# An antibody Fv modelled against HypC

The target was the bacterial hydrogenase assembly protein HypC: MCLGIPMRIKKIKGDFADVESARLIRTVNIQMLPQIQAGDYVIVHAGFAIQKLDPARAKETLKMIDEIH

The starting antibody Fv had these variable domains: VH: QVQLQQSGAELVKPGASVKLSCKASGYTFTSYYMHWVKQRPGQGLEWIGEIYAGDGKTNYNQIFEGKATLTVDKSSTTAYLQLSSLTSEDSAVYYCARTKQYTPPMDYWGQGTSVTVSS VL: DIVMTQSPSSLTVTAGEKVTMTCKSSQSYVDSSNSDIYLTWYQQIPGQPPKLLIYWVSDRYSGVPDRFTGSGSGTDFTLTISSVQAEDLAVYYCQNIYDLVITFGVGTKLELK

Co-folded model of the target and the binder:
């Protein structure tokens, strides 16, 4: 299983969305997740949003990722 | 343990430049952003800008573009703030503070460096 | 161009009192529901650097006492100290982030009567 980075949907632009996590902003494909909206947390892998994640789980994961660096 | 140790106080003349340092220890320097924050006497906090220690990429507060230059030296794990064309408005305490890549807060701050610009 | 407005500018209280201070982002960000989640509070004791209290609106940093509570949403945020201690005398700053730009409020000074 590959650990993706939780990022928050900032702005939806058709099949793509701007996503953010603190100091990072990226554009990802959201076609795999048809019912997401701005403010949702998603797992990003290979330029795709692949899974919606609840905010508490996302924050916990972000804290863990930052601690291993 | 994380520590940000800043250089000593500076007394400088108007029109000069000064370069302040922030020595980081206790963490992987190249995985964090270093921020600089200005505080004039009796005033609040003003964000100057940031630099990612991993690649040297910077973002500046617009009001400090042309005034401030941020750099890092990876080998000495030191971040630098250079202030140019100094005026009395630049007299302040300058702090360095780090942020992680994926979580937002400035969790550790340096002790501050006082800069006094006087004729 | 976010402006963070803190109020009141100062408070004078008796030890043990509950205090509440507010932080409001400018109206230009009201429609950006996503920018407010990075709302952070710092404490600055006189003569010391700021130190982190609260981030993500309401998450206490490690070692921060339970008497400190952050709350709010949209453009309106509060820091509450349930029972002020002598060591809480400081200036409190809020901070927000929008498109990587960091903005601080002007601070609320907490003093003891």
């Amino acid at each position: 299983m590959c650990l993706g980075i939780p990022m928050r949907i900032k702005k939806i632009k058709g099949d793509f969305a701007d996503v953010e996590s603190a100091r990072l902003i990226r554009t990802v494909n959201i076609q795999m997740l048809p019912q997401i909206q701005a403010g949702d947390y998603v797992i990003v892998h290979a330029g795709f949003a692949i899974q919606k994640l609840d905010p508490a789980r996302a924050k916990e994961t972000l804290k863990m990722i930052d601690e291993i660096h | 343990q994380v520590q940000l140790q800043q250089s000593g106080a500076e007394l400088v003349k108007p029109g000069a430049s000064v370069k302040l340092s922030c020595k980081a220890s206790g963490y992987t320097f190249t995985s964090y952003y270093m921020h600089w924050v200005k505080q004039r006497p009796g005033q609040g906090l003003e964000w100057i800008g940031e630099i990612y220690a991993g690649d040297g990429k910077t973002n500046y507060n617009q009001i400090f573009e042309g005034k401030a230059t941020l750099t890092v030296d990876k080998s000495s794990t030191t971040a630098y703030l250079q202030l140019s064309s100094l005026t009395s408005e630049d007299s302040a305490v300058y702090y360095c503070a780090r942020t992680k890549q994926y979580t937002p807060p400035m969790d550790y701050w340096g002790q501050g460096t006082s800069v006094t610009v006087s004729s | 161009d976010i402006v963070m407005t803190q109020s009141p500018s100062s408070l004078t209280v008796t030890a043990g009192e509950k205090v509440t201070m507010t932080c409001k982002s400018s109206q230009s960000y009201v429609d950006s529901s996503n920018s407010d989640i990075y709302l952070t509070w710092y404490q600055q004791i006189p003569g010391q650097p700021p130190k982190l209290l609260i981030y993500w609106v309401s998450d206490r940093y490690s070692g921060v006492p339970d008497r400190f509570t952050g709350s709010g949403s949209g453009t309106d945020f509060t820091l509450t100290i349930s029972s002020v201690q002598a060591e809480d005398l400081a200036v409190y700053y809020c901070q927000n982030i929008y498109d990587l730009v960091i903005t601080f409020g002007v601070g609320t000074k907490l003093e003891l009567k």

The site spanned a basic strand bearing R8 and K10, a loop bearing A22 and R23, and a helix running through K59, L62, K63 and D66. Binder residues carry H: or L: for the heavy or light chain, target residues have no prefix, and numbering is sequential along each chain. All structures and outcomes were computed, and none was measured. Each round was compared with the parent sequence, the best design up to that point.

## CDR-H3 and its neighbours

In round 1, H:Q101R made predicted binding go up, and it was kept. The glutamine had packed against L24 and hydrogen-bonded to D66 through its backbone, whereas the arginine only grazed S21, A22, R23 and D66. These contacts did not explain the gain.

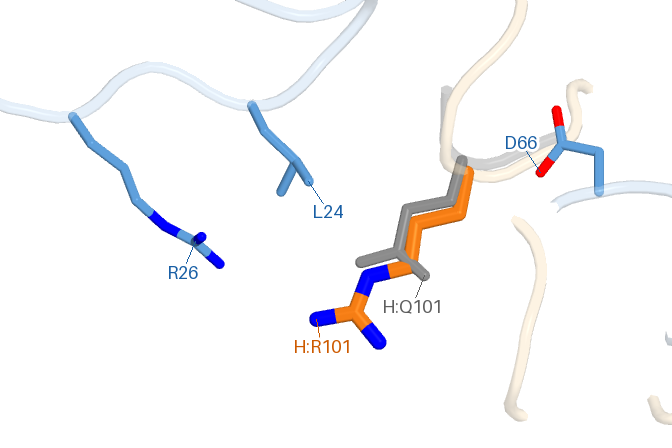
H:Q101R near L24, R26 and D66, with the old side chain gray, the new one orange and target residues blue. Only one of the repeated predictions is pictured each time, with dashes for its possible hydrogen bonds; the text counts only contacts that most of the models share.

With H:P105G/L:D31Y/L:D59E/L:I97D in round 2, modelled binding improved, giving a new parent sequence. L:D97 formed a salt bridge with R23, which the isoleucine had only brushed. This plausibly helped, although no swap was isolated. L:E59 preserved the bridge to K63, and the other two positions made no lasting contact.

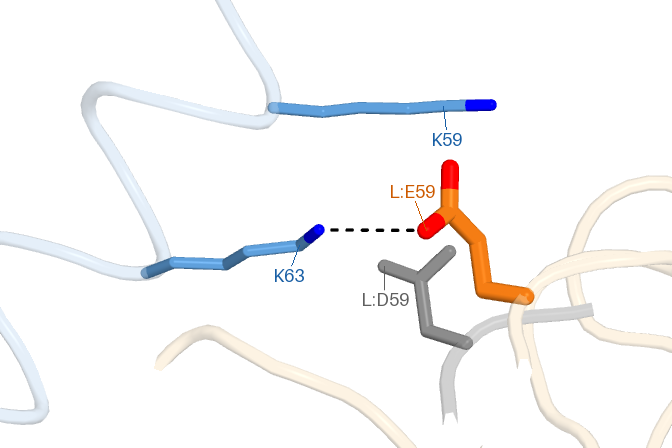
L:D59E beside K59 and K63.

Round 3 placed H:T99S about level with the parent sequence in the predictions, and it was not retained. Neither small hydroxyl side chain engaged the target steadily.

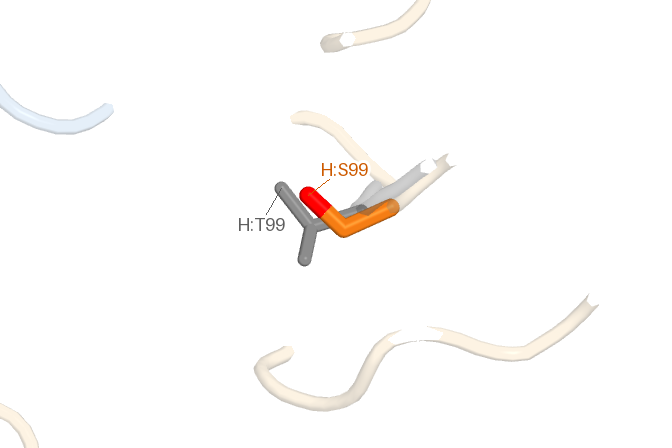
H:T99S, with no target residue close enough to draw.

With H:E50P/H:Y102W/H:T103G/L:D97Q installed in round 4, the Fv was predicted to be a far inferior binder, and the swaps were dropped. It could not be placed reliably on the target. Both acids pairing with R23 had been removed, along with the threonine hydroxyl bonding to D66, and the ring lying against I5, A22, L62 and I65 had been enlarged. Any of these could have been responsible.

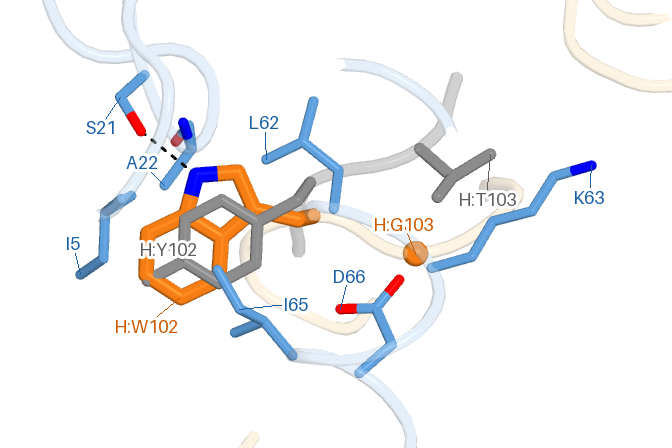
H:Y102W/H:T103G among I5, A22, L62, I65 and D66.

Edited by H:Y33V/H:Y102N/L:N34L/L:W56E in round 5, the Fv was expected to bind much less strongly, so the parent sequence stood. H:V33 lost the tyrosine's packing on A22 and R23. H:N102 added hydrogen bonds but no longer covered I5 or I65, and L:E56 gave up the tryptophan's packing along the helix. L:L34 traded hydrogen bonds for packing. The loss of aromatic surface was a likely cost.

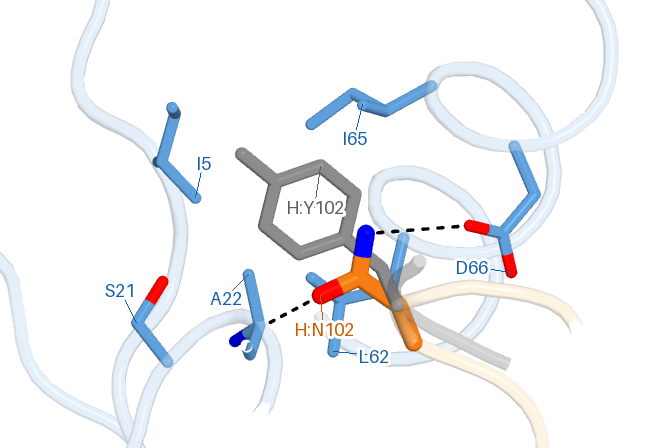
H:Y102N near I5, A22, L62, I65 and D66.

## CDR-H1 and the light-chain loops

H:Y32H/L:V57T, in round 6, favored predicted binding and was carried forward. H:Y32 had skimmed D66 and H69, but neither new residue held a contact. Elsewhere, L:Y31 gained packing on R8 and G39 and a hydrogen bond to K10, so the benefit may have been indirect.

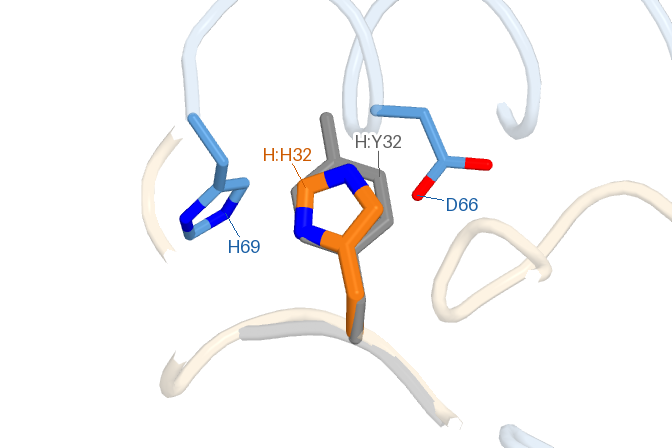
H:Y32H near D66 and H69.

Under H:E50D/L:D36W/L:Y38Q/L:E59D in round 7, computed binding rose, and this became the parent sequence. Position L:36, previously just within reach of K59, now packed against R8, K10, A38 and G39 and formed a backbone-to-backbone hydrogen bond with K10. L:N34 paired similarly with I12. L:Q38 bonded to R8 where the tyrosine had bonded to E20, L:D59 bridged K59 as well as K63, and H:D50 still held R23. CDR-L1 appeared to have settled along the strand, though no single swap could be credited.

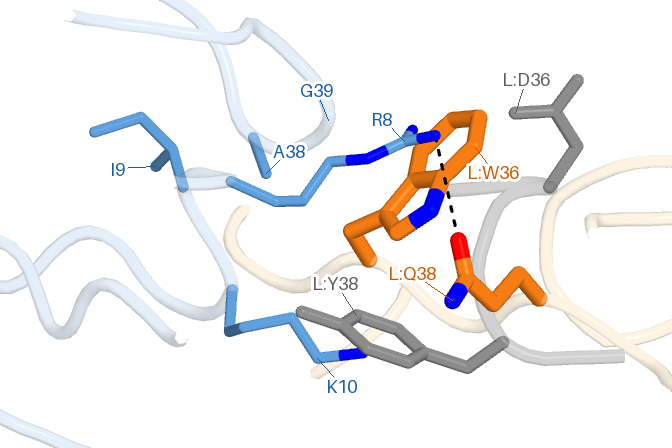
L:D36W/L:Y38Q near R8, K10, A38 and G39, with the old binder laid onto the new pose.

With H:Y33V/L:Y55V in round 8, predicted binding weakened sharply, and the pair was discarded. H:Y33 had packed on A22 and R23 and bonded to the A22 backbone, while the framework residue L:Y55 had packed on and bonded to K63. Valine, short and lacking a hydroxyl, reproduced neither role.

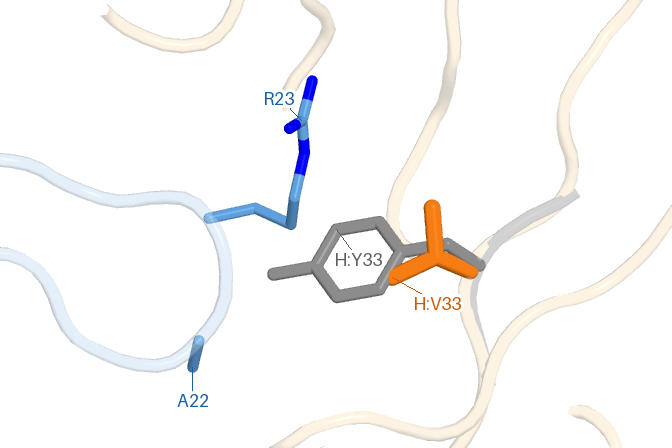
H:Y33V beside A22 and R23.

Round 9 put H:S31K/H:Y102F/H:T103R/L:S35T far below the parent sequence in the predictions, and it went no further. H:K31 still touched H69, H:F102 kept the tyrosine's contacts, and H:R103 gained salt bridges with D66 and E67. However, L:T35 lost the serine's faint contacts, and the bonds from L:N34 to I12 and L:Q38 to R8 disappeared. The new charge pairs may not have offset a loosened CDR-L1.

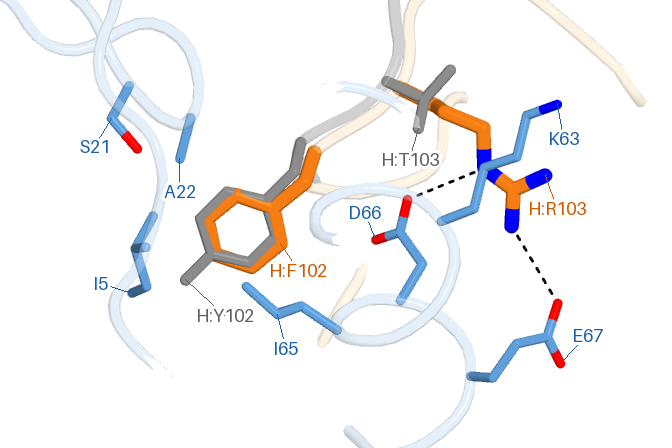
H:Y102F/H:T103R near I5, A22, I65, D66 and E67.

Carrying L:S35D/L:Y55K in round 10, the Fv was modelled as a much poorer binder and was set aside. L:D35, like the serine, stayed peripheral. L:K55 lost the tyrosine's hold on K63, perhaps partly through repulsion between lysines, and the backbone bond to I12 again broke.

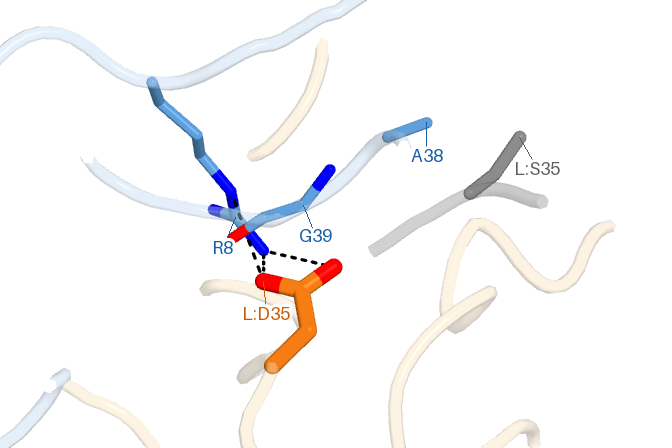
L:S35D near R8, A38 and G39, with the old binder laid onto the new pose.

## The faces toward R23 and the basic strand

Given L:D97N/L:Y98D in round 11, the Fv was expected to bind less strongly, and the parent sequence remained. L:D98 formed a salt bridge with K10, where the tyrosine had only grazed K11. Neutral L:N97 removed a like-charge approach to E20 but also the bridge to R23, suggesting that this bridge was worth more than what replaced it.

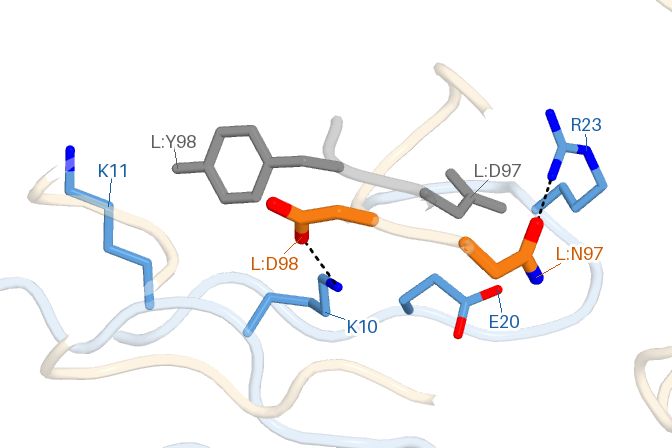
L:D97N/L:Y98D near K10, K11, E20 and R23.

H:K100R/H:T103P/L:N34Y/L:W56Y, in round 12, strongly disfavored predicted binding and was rejected. No dependable pose emerged. The original residues had engaged E67, D66, I12 and the helix around L62, respectively. Proline has neither a backbone NH nor a hydroxyl to offer D66, but its share of the loss was unresolved.

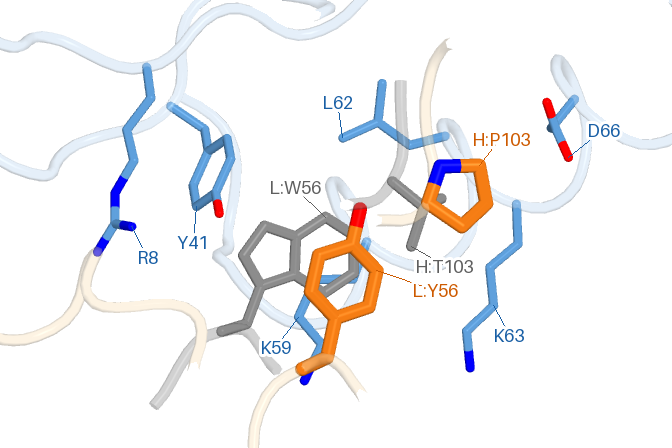
L:W56Y/H:T103P near K59, L62, K63 and D66.

After H:D50S/L:Y31W/L:N34D/L:Y55Q in round 13, computed binding fell steeply, and the parent sequence was unchanged. H:S50 lost the salt bridge to R23, L:D34 the backbone bond to I12, and L:Q55 the contact with K63. Neither ring at L:31 touched the target steadily. All three parts of the site were thus disturbed together.

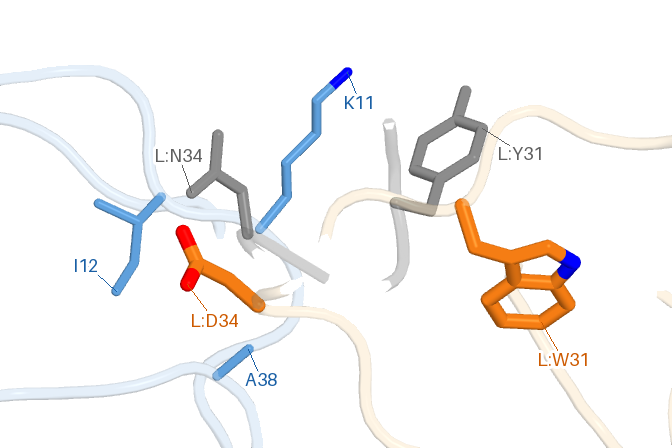
L:N34D/L:Y31W near K11, I12 and A38.

With L:N34D alone in round 14, predicted binding weakened greatly, and the swap was not kept. The pose shifted, leaving the aspartate loosely near R8, G39 and Y41, and the backbone pairings with both I12 and K10 were lost. Because asparagine and aspartate are similar in size, the neutral amide probably helped position the loop. A nearby basic patch did not by itself make an acid suitable.

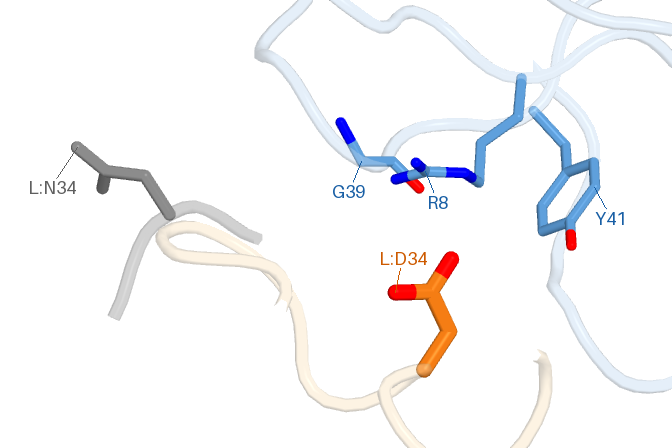
L:N34D near R8, G39 and Y41, with the old binder laid onto the new pose.

## The rim and the light-chain contacts

Round 15 ranked H:S31F roughly even with the parent sequence in predicted binding, so serine stayed. Both residues packed against H69, and the larger ring found no additional partner.

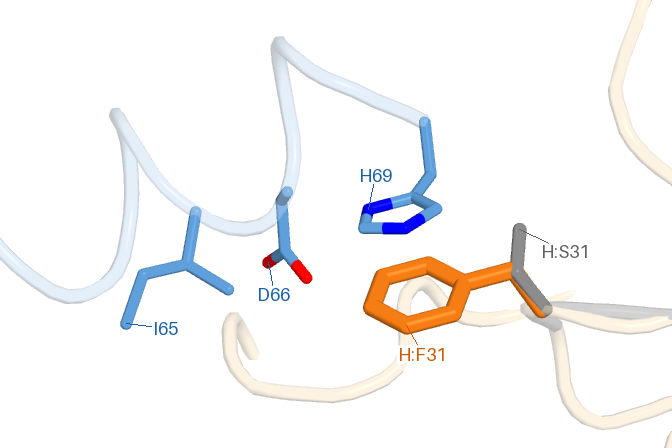
H:S31F near I65, D66 and H69.

With H:D50E/L:W36D installed in round 16, the Fv was predicted to be an equivalent binder, and the parent sequence was retained. H:E50 bridged R23 as the aspartate had. L:D36 kept the tryptophan's packing partners and backbone bond while adding salt bridges to R8 and K10. The loop's placement therefore seemed to matter more than the indole ring.

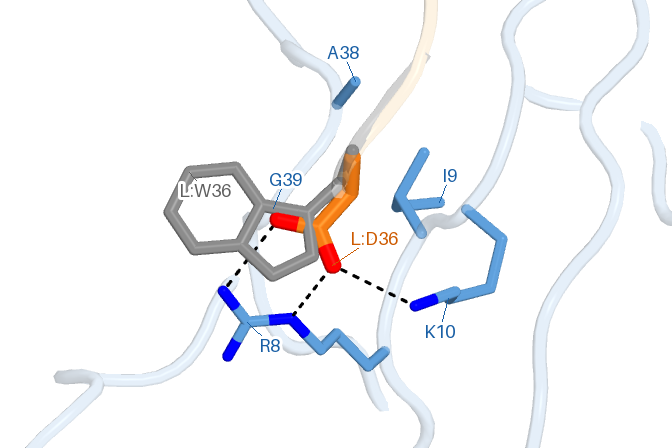
L:W36D beside R8, K10, A38 and G39.

Altered by H:R101F/L:W36I/L:D59M/L:Y98Q in round 17, the Fv was expected to bind far less strongly and was not pursued. H:F101 still packed on A22 but lost the backbone bond that the arginine had by then formed with D66. L:I36 bonded to R8 instead of K10, uncharged L:M59 surrendered the bridges to K59 and K63, and L:Q98 remained marginal. These polar losses probably accumulated.

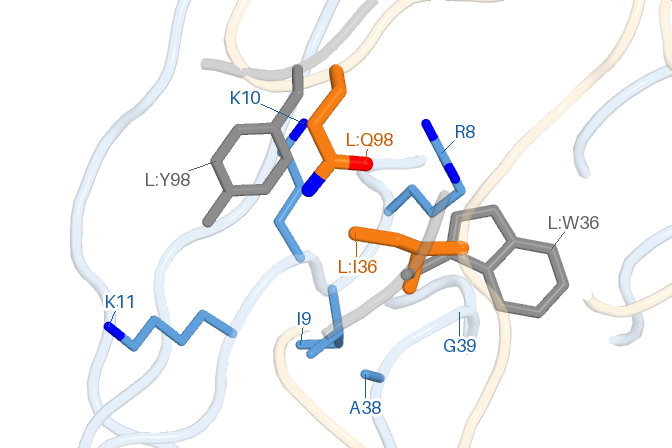
L:W36I/L:Y98Q near R8, K10, K11, A38 and G39.

L:Y98S/L:D99E, in round 18, disfavored modelled binding and was not adopted. Both original residues had been peripheral. L:S98 gained a backbone bond to K10 and L:E99 only brushed K10 and R23, while neighbouring L:D97 lost its bridge to R23. As in round 11, a new contact with K10 apparently failed to compensate.

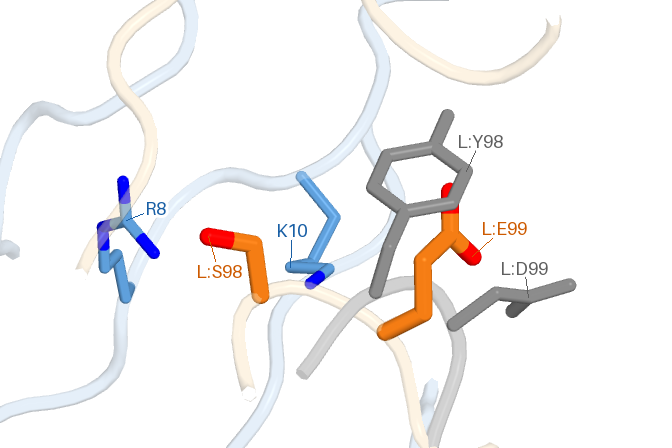
L:Y98S/L:D99E near R8 and K10, with the old binder laid onto the new pose.

## What HypC asks of a binder

The best design came from round 7, incorporated the gains of rounds 1, 2 and 6, and had far better predicted binding than the start: VH: QVQLQQSGAELVKPGASVKLSCKASGYTFTSHYMHWVKQRPGQGLEWIGDIYAGDGKTNYNQIFEGKATLTVDKSSTTAYLQLSSLTSEDSAVYYCARTKRYTPGMDYWGQGTSVTVSS VL: DIVMTQSPSSLTVTAGEKVTMTCKSSQSYVYSSNSWIQLTWYQQIPGQPPKLLIYWTSDRYSGVPDRFTGSGSGTDFTLTISSVQAEDLAVYYCQNDYDLVITFGVGTKLELK

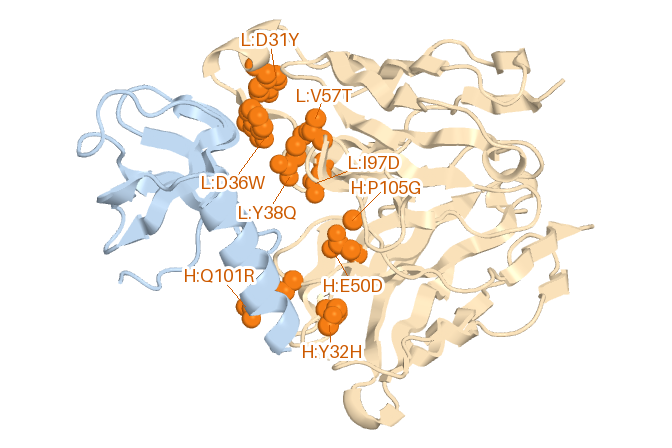
The final complex, with the target pale blue, the binder pale orange and side chains differing from the start as orange spheres.

Around R23, the predictions favored acids at H:50 (aspartate or glutamate) and L:97, with H:Y33 and L:L100 packing alongside. Along the helix, they favored aromatic rings at H:102, L:55 and L:56, an acid at L:59 for K59 and K63, and H:T103 bonding to D66. Arginine was preferred to glutamine at H:101. On the strand, they favored asparagine at L:34 and a CDR-L1 backbone paired with K10 and I12, with tryptophan or aspartate at L:36.

Most of these preferences were inferred from combined swaps, and the clearest single change to avoid was L:N34D. The predictions also argued against replacing the interface aromatics with small or polar residues, neutralizing the acids, or adding salt bridges at the expense of the existing hold on R23 and the strand.